The site on this bacterial GCN5-related N-acetyltransferase posed a problem of mixed chemistry. It was largely a helical face, with acidic, basic and polar side chains interspersed among hydrophobic ones, so a nanobody had to cover the greasy patches without stranding the polar groups beside them. All structures and effects described here were predicted by computation, and none was tested at the bench.

Target sequence: MIPDLTYRLATEADLPAIIAMLADDPLGAQRERLETPLPDCYLRAFDRIKNDPNQELTVVELNGAIAGTFHLTFLPYLTHQGGLRAQIEAVRVSAAHRGKGLGTQMFNYAIERATEKGCYVLQLTTDKQRPRAIQFYESLGFKATHEGMKRKLTS

Starting nanobody: QVQLVESGGGPVEAGGSLRLSCAASGRTDRILAFAWFRQAPGKEREFLSVLRWNLRRTSIADSVKGRFTMSRDPAKITVYLQMNGLKPEDTAVYYCAAGRIIRRPDGYRLSDDADWGQGTQVTVSS

Folding the sequences together gives this model.
């Protein structure tokens, strides 16, 4: 059974649901501040996202309820003859909707959206210690061709 | 692997209408897009339309724009090609395909691993 999802850009009203999904794990719960009213840092970040044509924060609905979210960033470069890359981040399925194939459909959307934009690649990073996530991405055609390197710029 | 079965072809008089169906089965959770192509005798396969499943967006070839429309039924994992104002030059075998479909300056191309139906004959008499 393939769920019939609706995809749309987030509005400010969606932020509490999005932050709730981002906070819905032990690390997220420690990192995020799901408060009412939302801390201003989220509103400022959303304003930057909303006003940037290279940022698409997407809300996924099933039967009129928010069921997931993901963030696409489009990265223009001179390399690859002016190639456009897409990067997907912050993929979440709400707890109530897990195990129903939403993840596959959300990635299908992202692949086709990036294709429509003229991107030559869709990229992501994932924790090396999550082999089920790696297998899932490989099943969608992703290949682990590079290493991700991070350097913290805060304490 | 996706199996695609076209139906709805047949003889029709010029000016008439037909609706083609393409039902998908098998590994359907990985379908990105559906497309319709046609091939008239002695000619190369011609792109007609594409529907990008999750985007719910369609594109129609200029040669049939205004006469043909594409739609979907998500419950049946089925796409349709509604053909109106049919002409004898529309006589062809009509094929459904599923896979990744890339727009190029010279038209649309399917990925090499696309799945194809066996086709349905449309014959338009004058």
């Amino acid at each position: 059974m393939i769920p019939d999802l609706t995809y749309r850009l987030a509005t400010e009203a969606d932020l509490p649901a999005i932050i709730a999904m981002l906070a819905d794990d032990p690390l997220g719960a420690q990192r995020e501040r799901l408060e009412t009213p939302l801390p201003d840092c989220y509103l400022r970040a959303f304003d930057r996202i909303k006003n940037d044509p290279n940022q698409e924060l997407t809300v996924v609905e099933l039967n009129g309820a928010i069921a997931g979210t993901f963030h696409l960033t489009f990265l223009p470069y001179l390399t690859h003859q002016g190639g456009l890359r897409a990067q997907i981040e912050a993929v979440r399925v709400s707890a109530a909707h897990r195990g129903k194939g939403l993840g596959t459909q959300m990635f299908n959307y992202a692949i086709e959206r990036a294709t429509e934009k003229g991107c030559y690649v869709l990229q992501l990073t994932t924790d090396k210690q999550r082999p089920r996530a790696i297998q899932f991405y490989e099943s969608l055609g992703f290949k682990a061709t590079h290493e991700g390197m991070k350097r913290k710029l805060t304490s | 692997q996706v199996q695609l079965v076209e139906s709805g072809g047949g003889p029709v008089e010029a000016g008439g209408s037909l609706r083609l169906s393409c039902a998908a089965s098998g590994r359907t959770d990985r379908i990105l897009a559906f497309a319709w192509f046609r091939q008239a005798p002695g000619k190369e396969r011609e792109f007609l339309s594409v529907l990008r499943w999750n985007l719910r967006r369609t594109s129609i070839a200029d040669s049939v724009k205004g006469r043909f429309t594409m739609s979907r039924d998500p419950a049946k994992i089925t796409v349709y090609l509604q053909m109106n104002g049919l002409k004898p030059e529309d006589t062809a075998v009509y094929y459904c395909a599923a896979g990744r479909i890339i727009r190029r300056p010279d038209g649309y191309r399917l990925s090499d691993d696309a799945d194809w139906g066996q086709g349905t004959q449309v014959t338009v008499s004058s």

Residues are numbered sequentially along each chain, without an antibody numbering scheme.

The first variant was R30L/L32N/R52L. In CDR1, R30 had rested against target T104 and L140 and hydrogen-bonded to S139, while L32 lay against target N108, I111 and E112. In CDR2, R52 had formed a salt bridge with E112. The combination was predicted to be advantageous and became the baseline. Both new leucines only grazed the target, N32 leaned on E112, and binder N54 exchanged its hydrogen bond to target Q105 for bonds to E112. Neutral donors may have served this glutamate well enough to replace the salt bridge, but no single mutation could be credited.

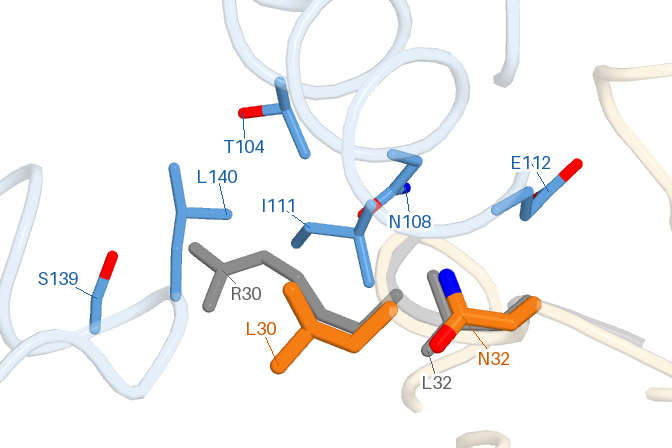
R30L and L32N near target T104, N108, I111, E112, S139 and L140, with old side chains gray, new ones orange and target residues blue. Dashes in these pictures mark polar contacts in a single prediction; the discussion ignores those that don't recur across predictions.

N54S altered a CDR2 asparagine that lay against target N108, Y109 and E112 and hydrogen-bonded to the glutamate. Predicted binding was stronger, and the mutation was carried forward. Serine kept the hydrogen bonds and the contacts with N108 and Y109 while no longer pressing against E112. A smaller polar group probably fitted more easily against the helix.

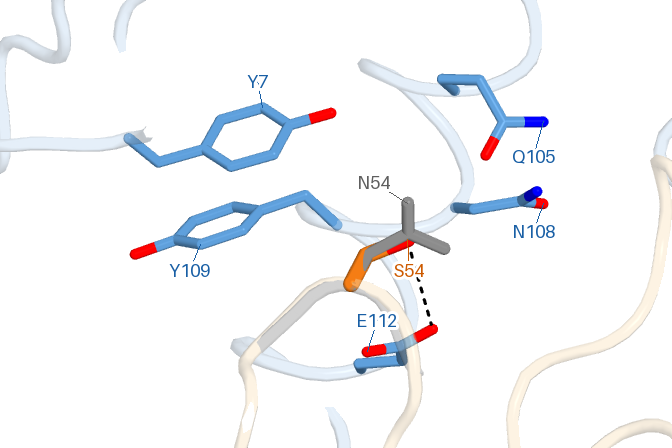
N54S beside target Y7, Q105, N108, Y109 and E112.

In CDR3, I102V shortened a side chain that only brushed target T115. It was predicted to be tolerated, with essentially no change, and the baseline stayed as it was. Valine made the same glancing contact, suggesting that the extra carbon had contributed little.

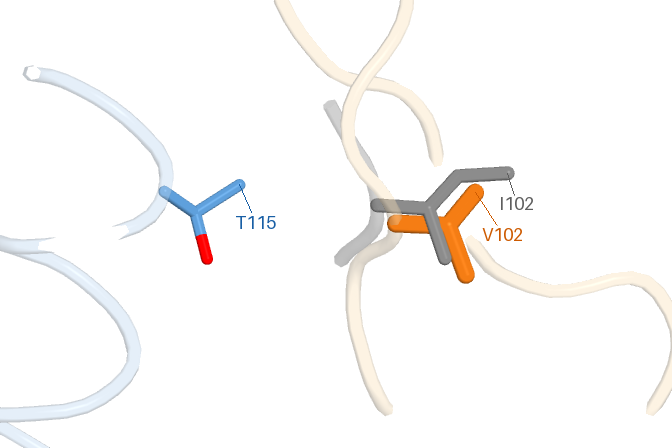
I102V near target T115.

One residue earlier, I101V trimmed an isoleucine that sat against target E112 and T115. This variant was predicted to bind more weakly and was set aside. Valine reached only T115; binder S54 also lost contact with target N108, and binder R103 lost its hydrogen bond to the backbone of target G118. The isoleucine's full length seemed to help seat CDR3.

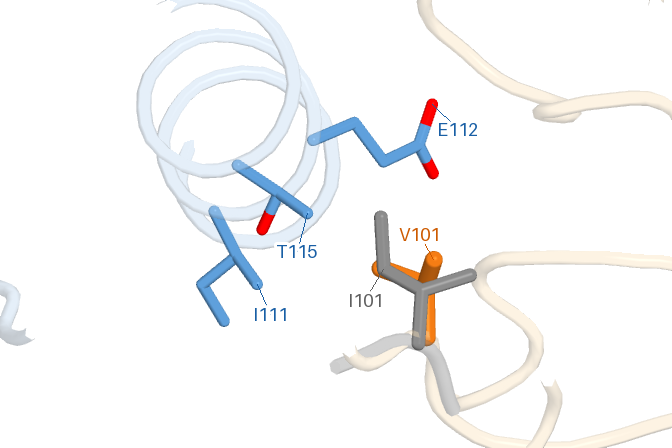
I101V with target I111, E112 and T115.

G107M added a side chain to a CDR3 glycine that just reached target T115. The mutation was predicted to be severely damaging and was dropped. Methionine found no lasting contact, and the bond from binder R103 to target G118 disappeared. The contacts explained little of so large an effect, although the loop may have needed glycine's small size or backbone freedom.

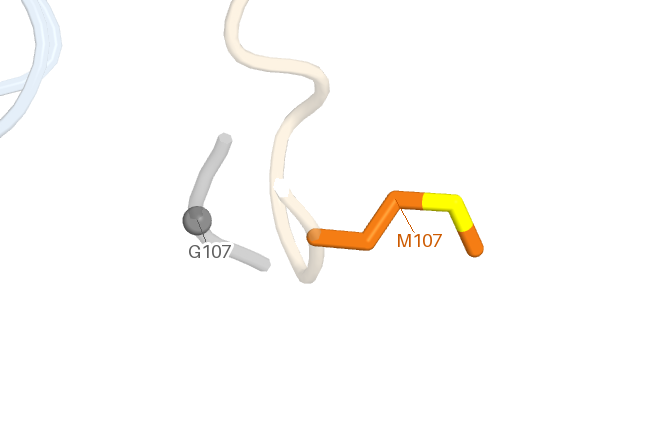
G107M, with no target residue close enough to be drawn.

S54H replaced the serine that touched target N108 and Y109 and hydrogen-bonded to E112. Predicted binding was weaker, so serine stayed. Histidine retained those interactions and added packing against target Q105 and E112, while binder R57 settled against target E116. However, binder D29 lost its backbone bond to target Q105, I77 left target I2, and R100 lost its bond to the backbone of target L140. The ring apparently gained local contact by disturbing the wider fit.

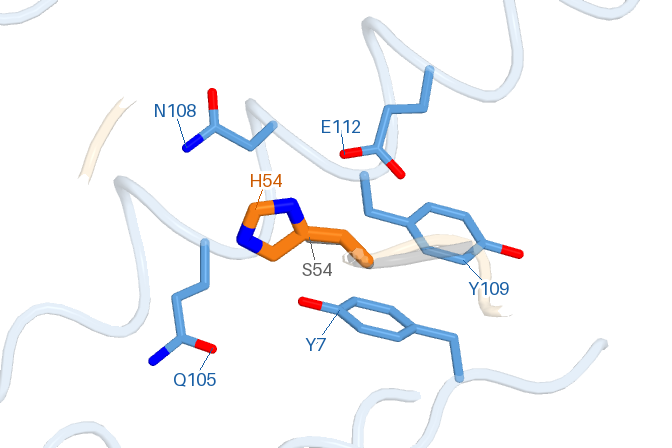
S54H among target Y7, Q105, N108, Y109 and E112.

The next variant was T28I/L52P/W53Y. Binder T28 had skimmed target I2, L52 had rested on target E112, and W53 had lightly touched the same glutamate. Together the mutations were predicted to be highly damaging and were discarded. No reliable binding arrangement emerged. Proline could have distorted CDR2 by restricting its backbone and removing an amide hydrogen, but the three effects could not be separated.

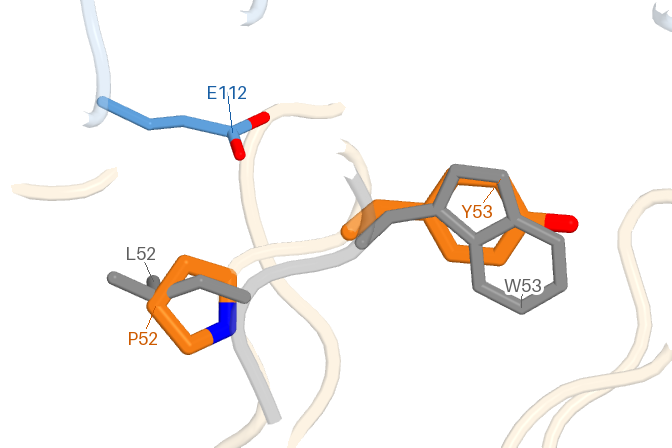
W53Y and L52P near target E112.

R100H changed a CDR3 arginine that hydrogen-bonded to target N108 and the backbone of L140. The variant was predicted to bind far more weakly and was not kept. Histidine made no persistent contact, binder N32 lost a hydrogen bond to target E112, and S54 parted from target N108. The short ring presumably lacked the reach and multiple donors that let arginine bridge these partners.

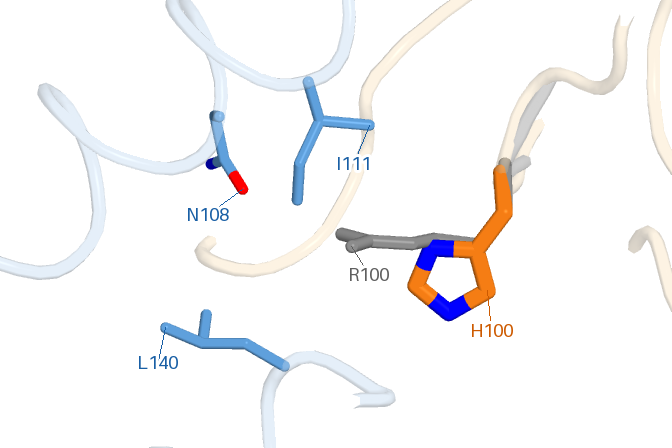
R100H with target N108, I111 and L140.

R103K exchanged one positive side chain for another in CDR3, where arginine had hydrogen-bonded to the backbone of target G118 and lain against G118 and Y120. Predicted binding was much weaker, and arginine stayed. Lysine merely grazed target T115, E116 and G118. Charge alone therefore seemed insufficient; the flat guanidinium group was probably better at engaging backbone carbonyls at the helix end.

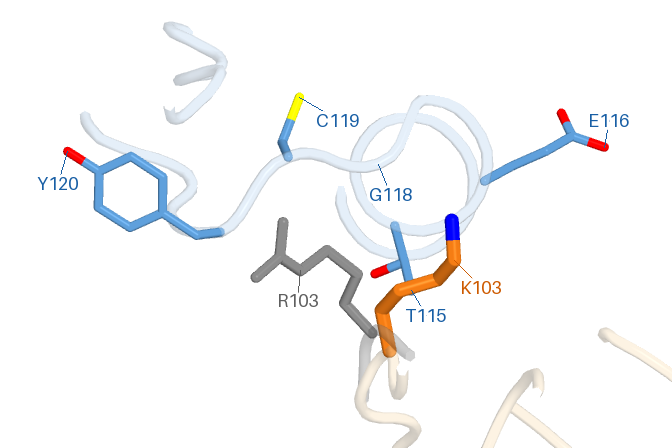
R103K beside target T115, E116, G118, C119 and Y120.

R103I put a branched hydrocarbon in place of that same arginine, the partner of target G118 and Y120. It too was predicted to be very damaging and was rejected. Isoleucine settled against target T115 but had no side-chain donor. Binder R100 also lost its bond to target L140, and I101 came away from target E112. Both substitutions thus pointed to a need for arginine's shape and hydrogen bonding.

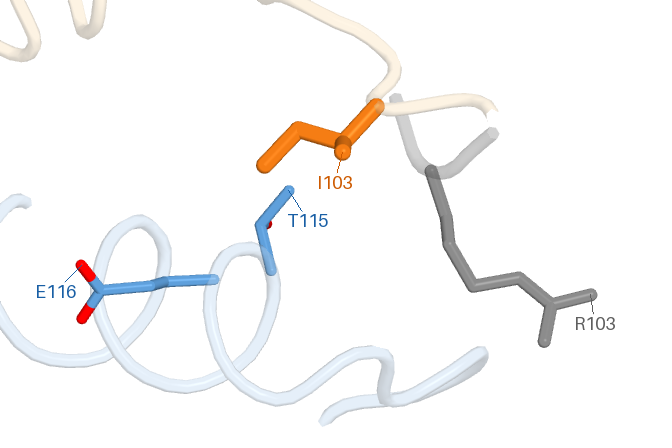
R103I near target T115 and E116, with the old binder laid onto the new pose.

I101K introduced a charge where the binder's isoleucine contacted target E112 and T115. The mutation was predicted to be strongly damaging, leaving the baseline unchanged. The complex could not be modelled with confidence, so no new contacts could be assigned. Despite the nearby glutamate, this position appeared to favor hydrophobic packing, as the valine result had also suggested.

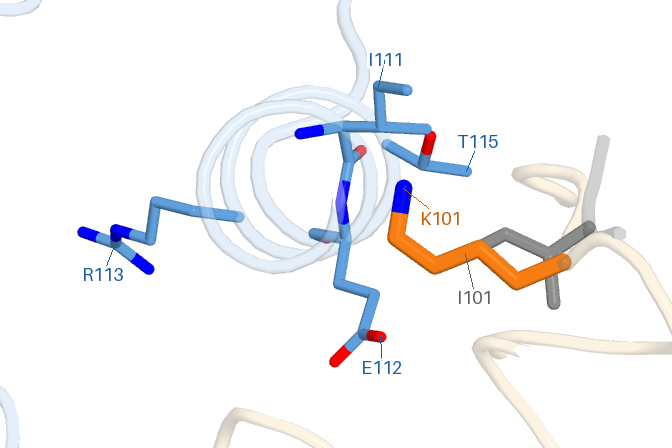
I101K near target I111, E112, R113 and T115, with the variant laid onto the earlier design's pose.

Y108V reduced a CDR3 tyrosine that lay across target T115 and E116. This variant was predicted to bind more tightly and became the baseline. Valine preserved both contacts, binder I101 now reached target I111, and R103 traded its bond to target G118 for bonds to the backbone of T115 and E116. Removing the ring may have let CDR3 settle closer to the helix. Binder S54 lost contact with target N108 here too, so neither that contact nor the G118 bond seemed indispensable.

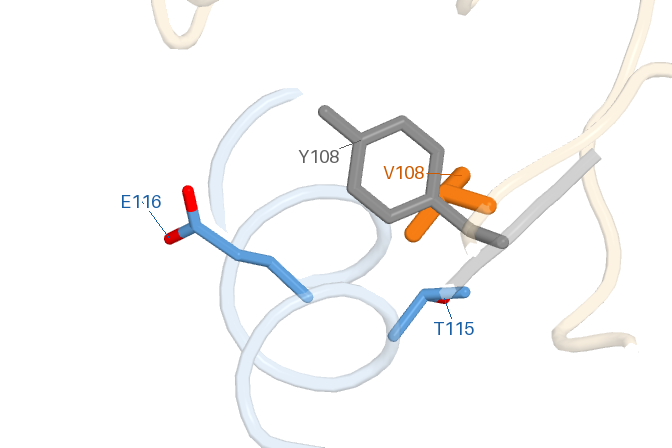
Binder Y108V against target T115 and E116.

L52Y enlarged the CDR2 leucine resting on target E112. Predicted binding was weaker, and leucine was retained. Tyrosine made only slight contact with the glutamate, while binder I101 lost target I111 and V108 lost target E116. The aromatic ring may have pushed CDR3 out of its close fit.

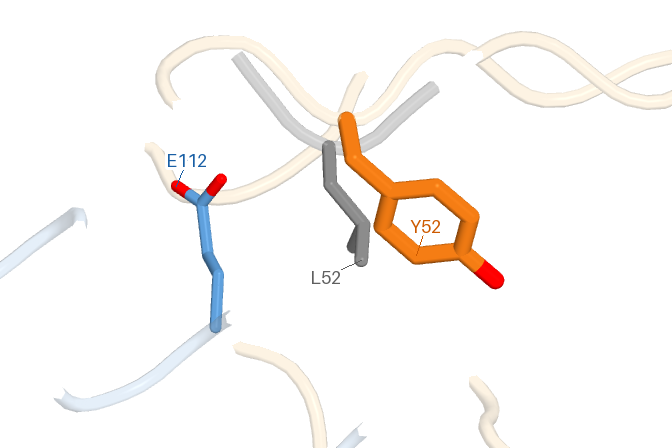
L52Y beside target E112.

L30G/S54A/R100S shortened a residue in each CDR. L30 had brushed target T104, N108, S139 and L140; S54 had contacted target Y109 and bonded to E112 through its backbone; R100 had bonded to target N108 and L140. The variant was predicted to bind more weakly and was not adopted. Glycine only skimmed N108, alanine touched N108 and Y109 and kept the backbone bond, and S100 had no stable partner. Losing the arginine was a plausible cause, given R100H, but this variant did not isolate it.

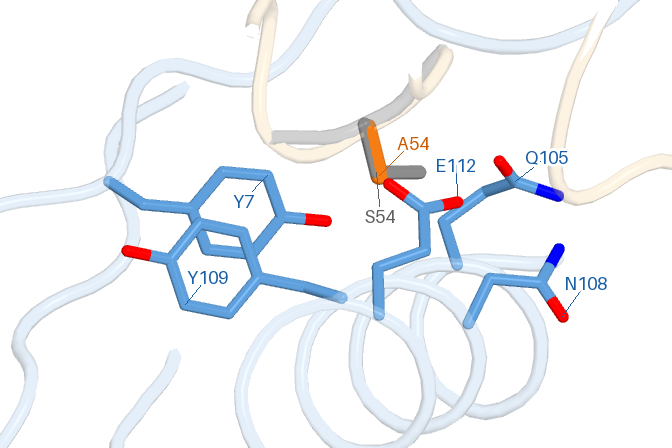
S54A with target Y7, Q105, N108, Y109 and E112.

S54D placed a carboxylate where the binder's serine met target Y109 and made its backbone bond to E112. It was predicted to be severely damaging and was discarded. No dependable docking geometry was found. Repulsion from E112 was a likely reason, since the similarly sized but neutral asparagine had been accommodated here.

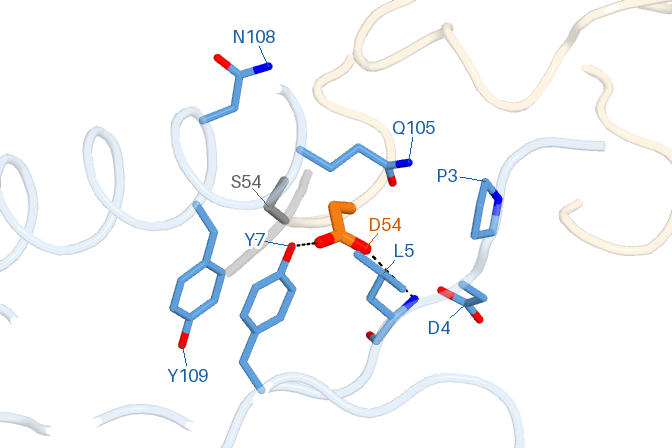
S54D near target P3, D4, L5, Y7, Q105, N108 and Y109.

The best design overall carried R30L/L32N/R52L/N54S/Y108V. It was predicted to bind far more tightly than the starting nanobody, with a confidently modelled interface.

Final nanobody: QVQLVESGGGPVEAGGSLRLSCAASGRTDLINAFAWFRQAPGKEREFLSVLLWSLRRTSIADSVKGRFTMSRDPAKITVYLQMNGLKPEDTAVYYCAAGRIIRRPDGVRLSDDADWGQGTQVTVSS

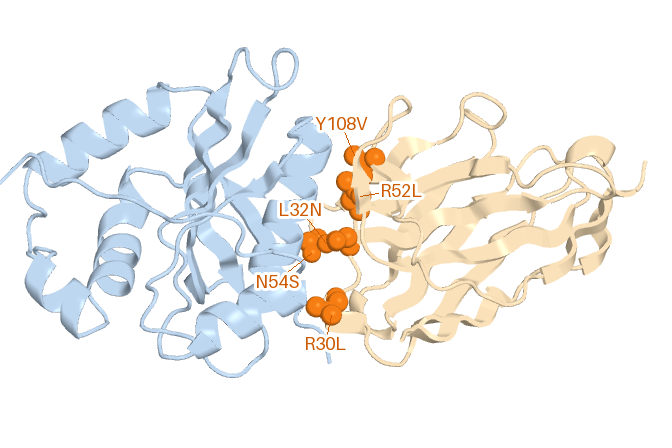
The whole final complex, with the target pale blue, the binder pale orange and side chains that differ from the start as orange spheres.

The predictions favored a binder that surrounded target E112 with neutral hydrogen-bond donors, from N32 and the backbone at 54 and 55, and with aliphatic side chains at 52, 55 and 101. Binder position 54 did best with small, neutral serine. In CDR3, they favored isoleucine at 101 against target I111, E112 and T115, glycine at 107, and compact valine at 108, while 102 accepted isoleucine or valine. Arginine was preferred at 100, bridging target N108 and L140, and at 103, engaging the backbone at the helix end.

Other contacts persisted without being probed by mutation: salt bridges from binder R56 and R72 to target D4 and from R57 to E116, backbone bonds from D29 to target Q105 and N108, and framework P74 and I77 against target D4 and I2. The predictions argued against tyrosine at binder positions 52 and 108, histidine or aspartate at 54, a shorter or charged residue at 101, a large side chain at 107, and replacing either of the arginines at 100 and 103.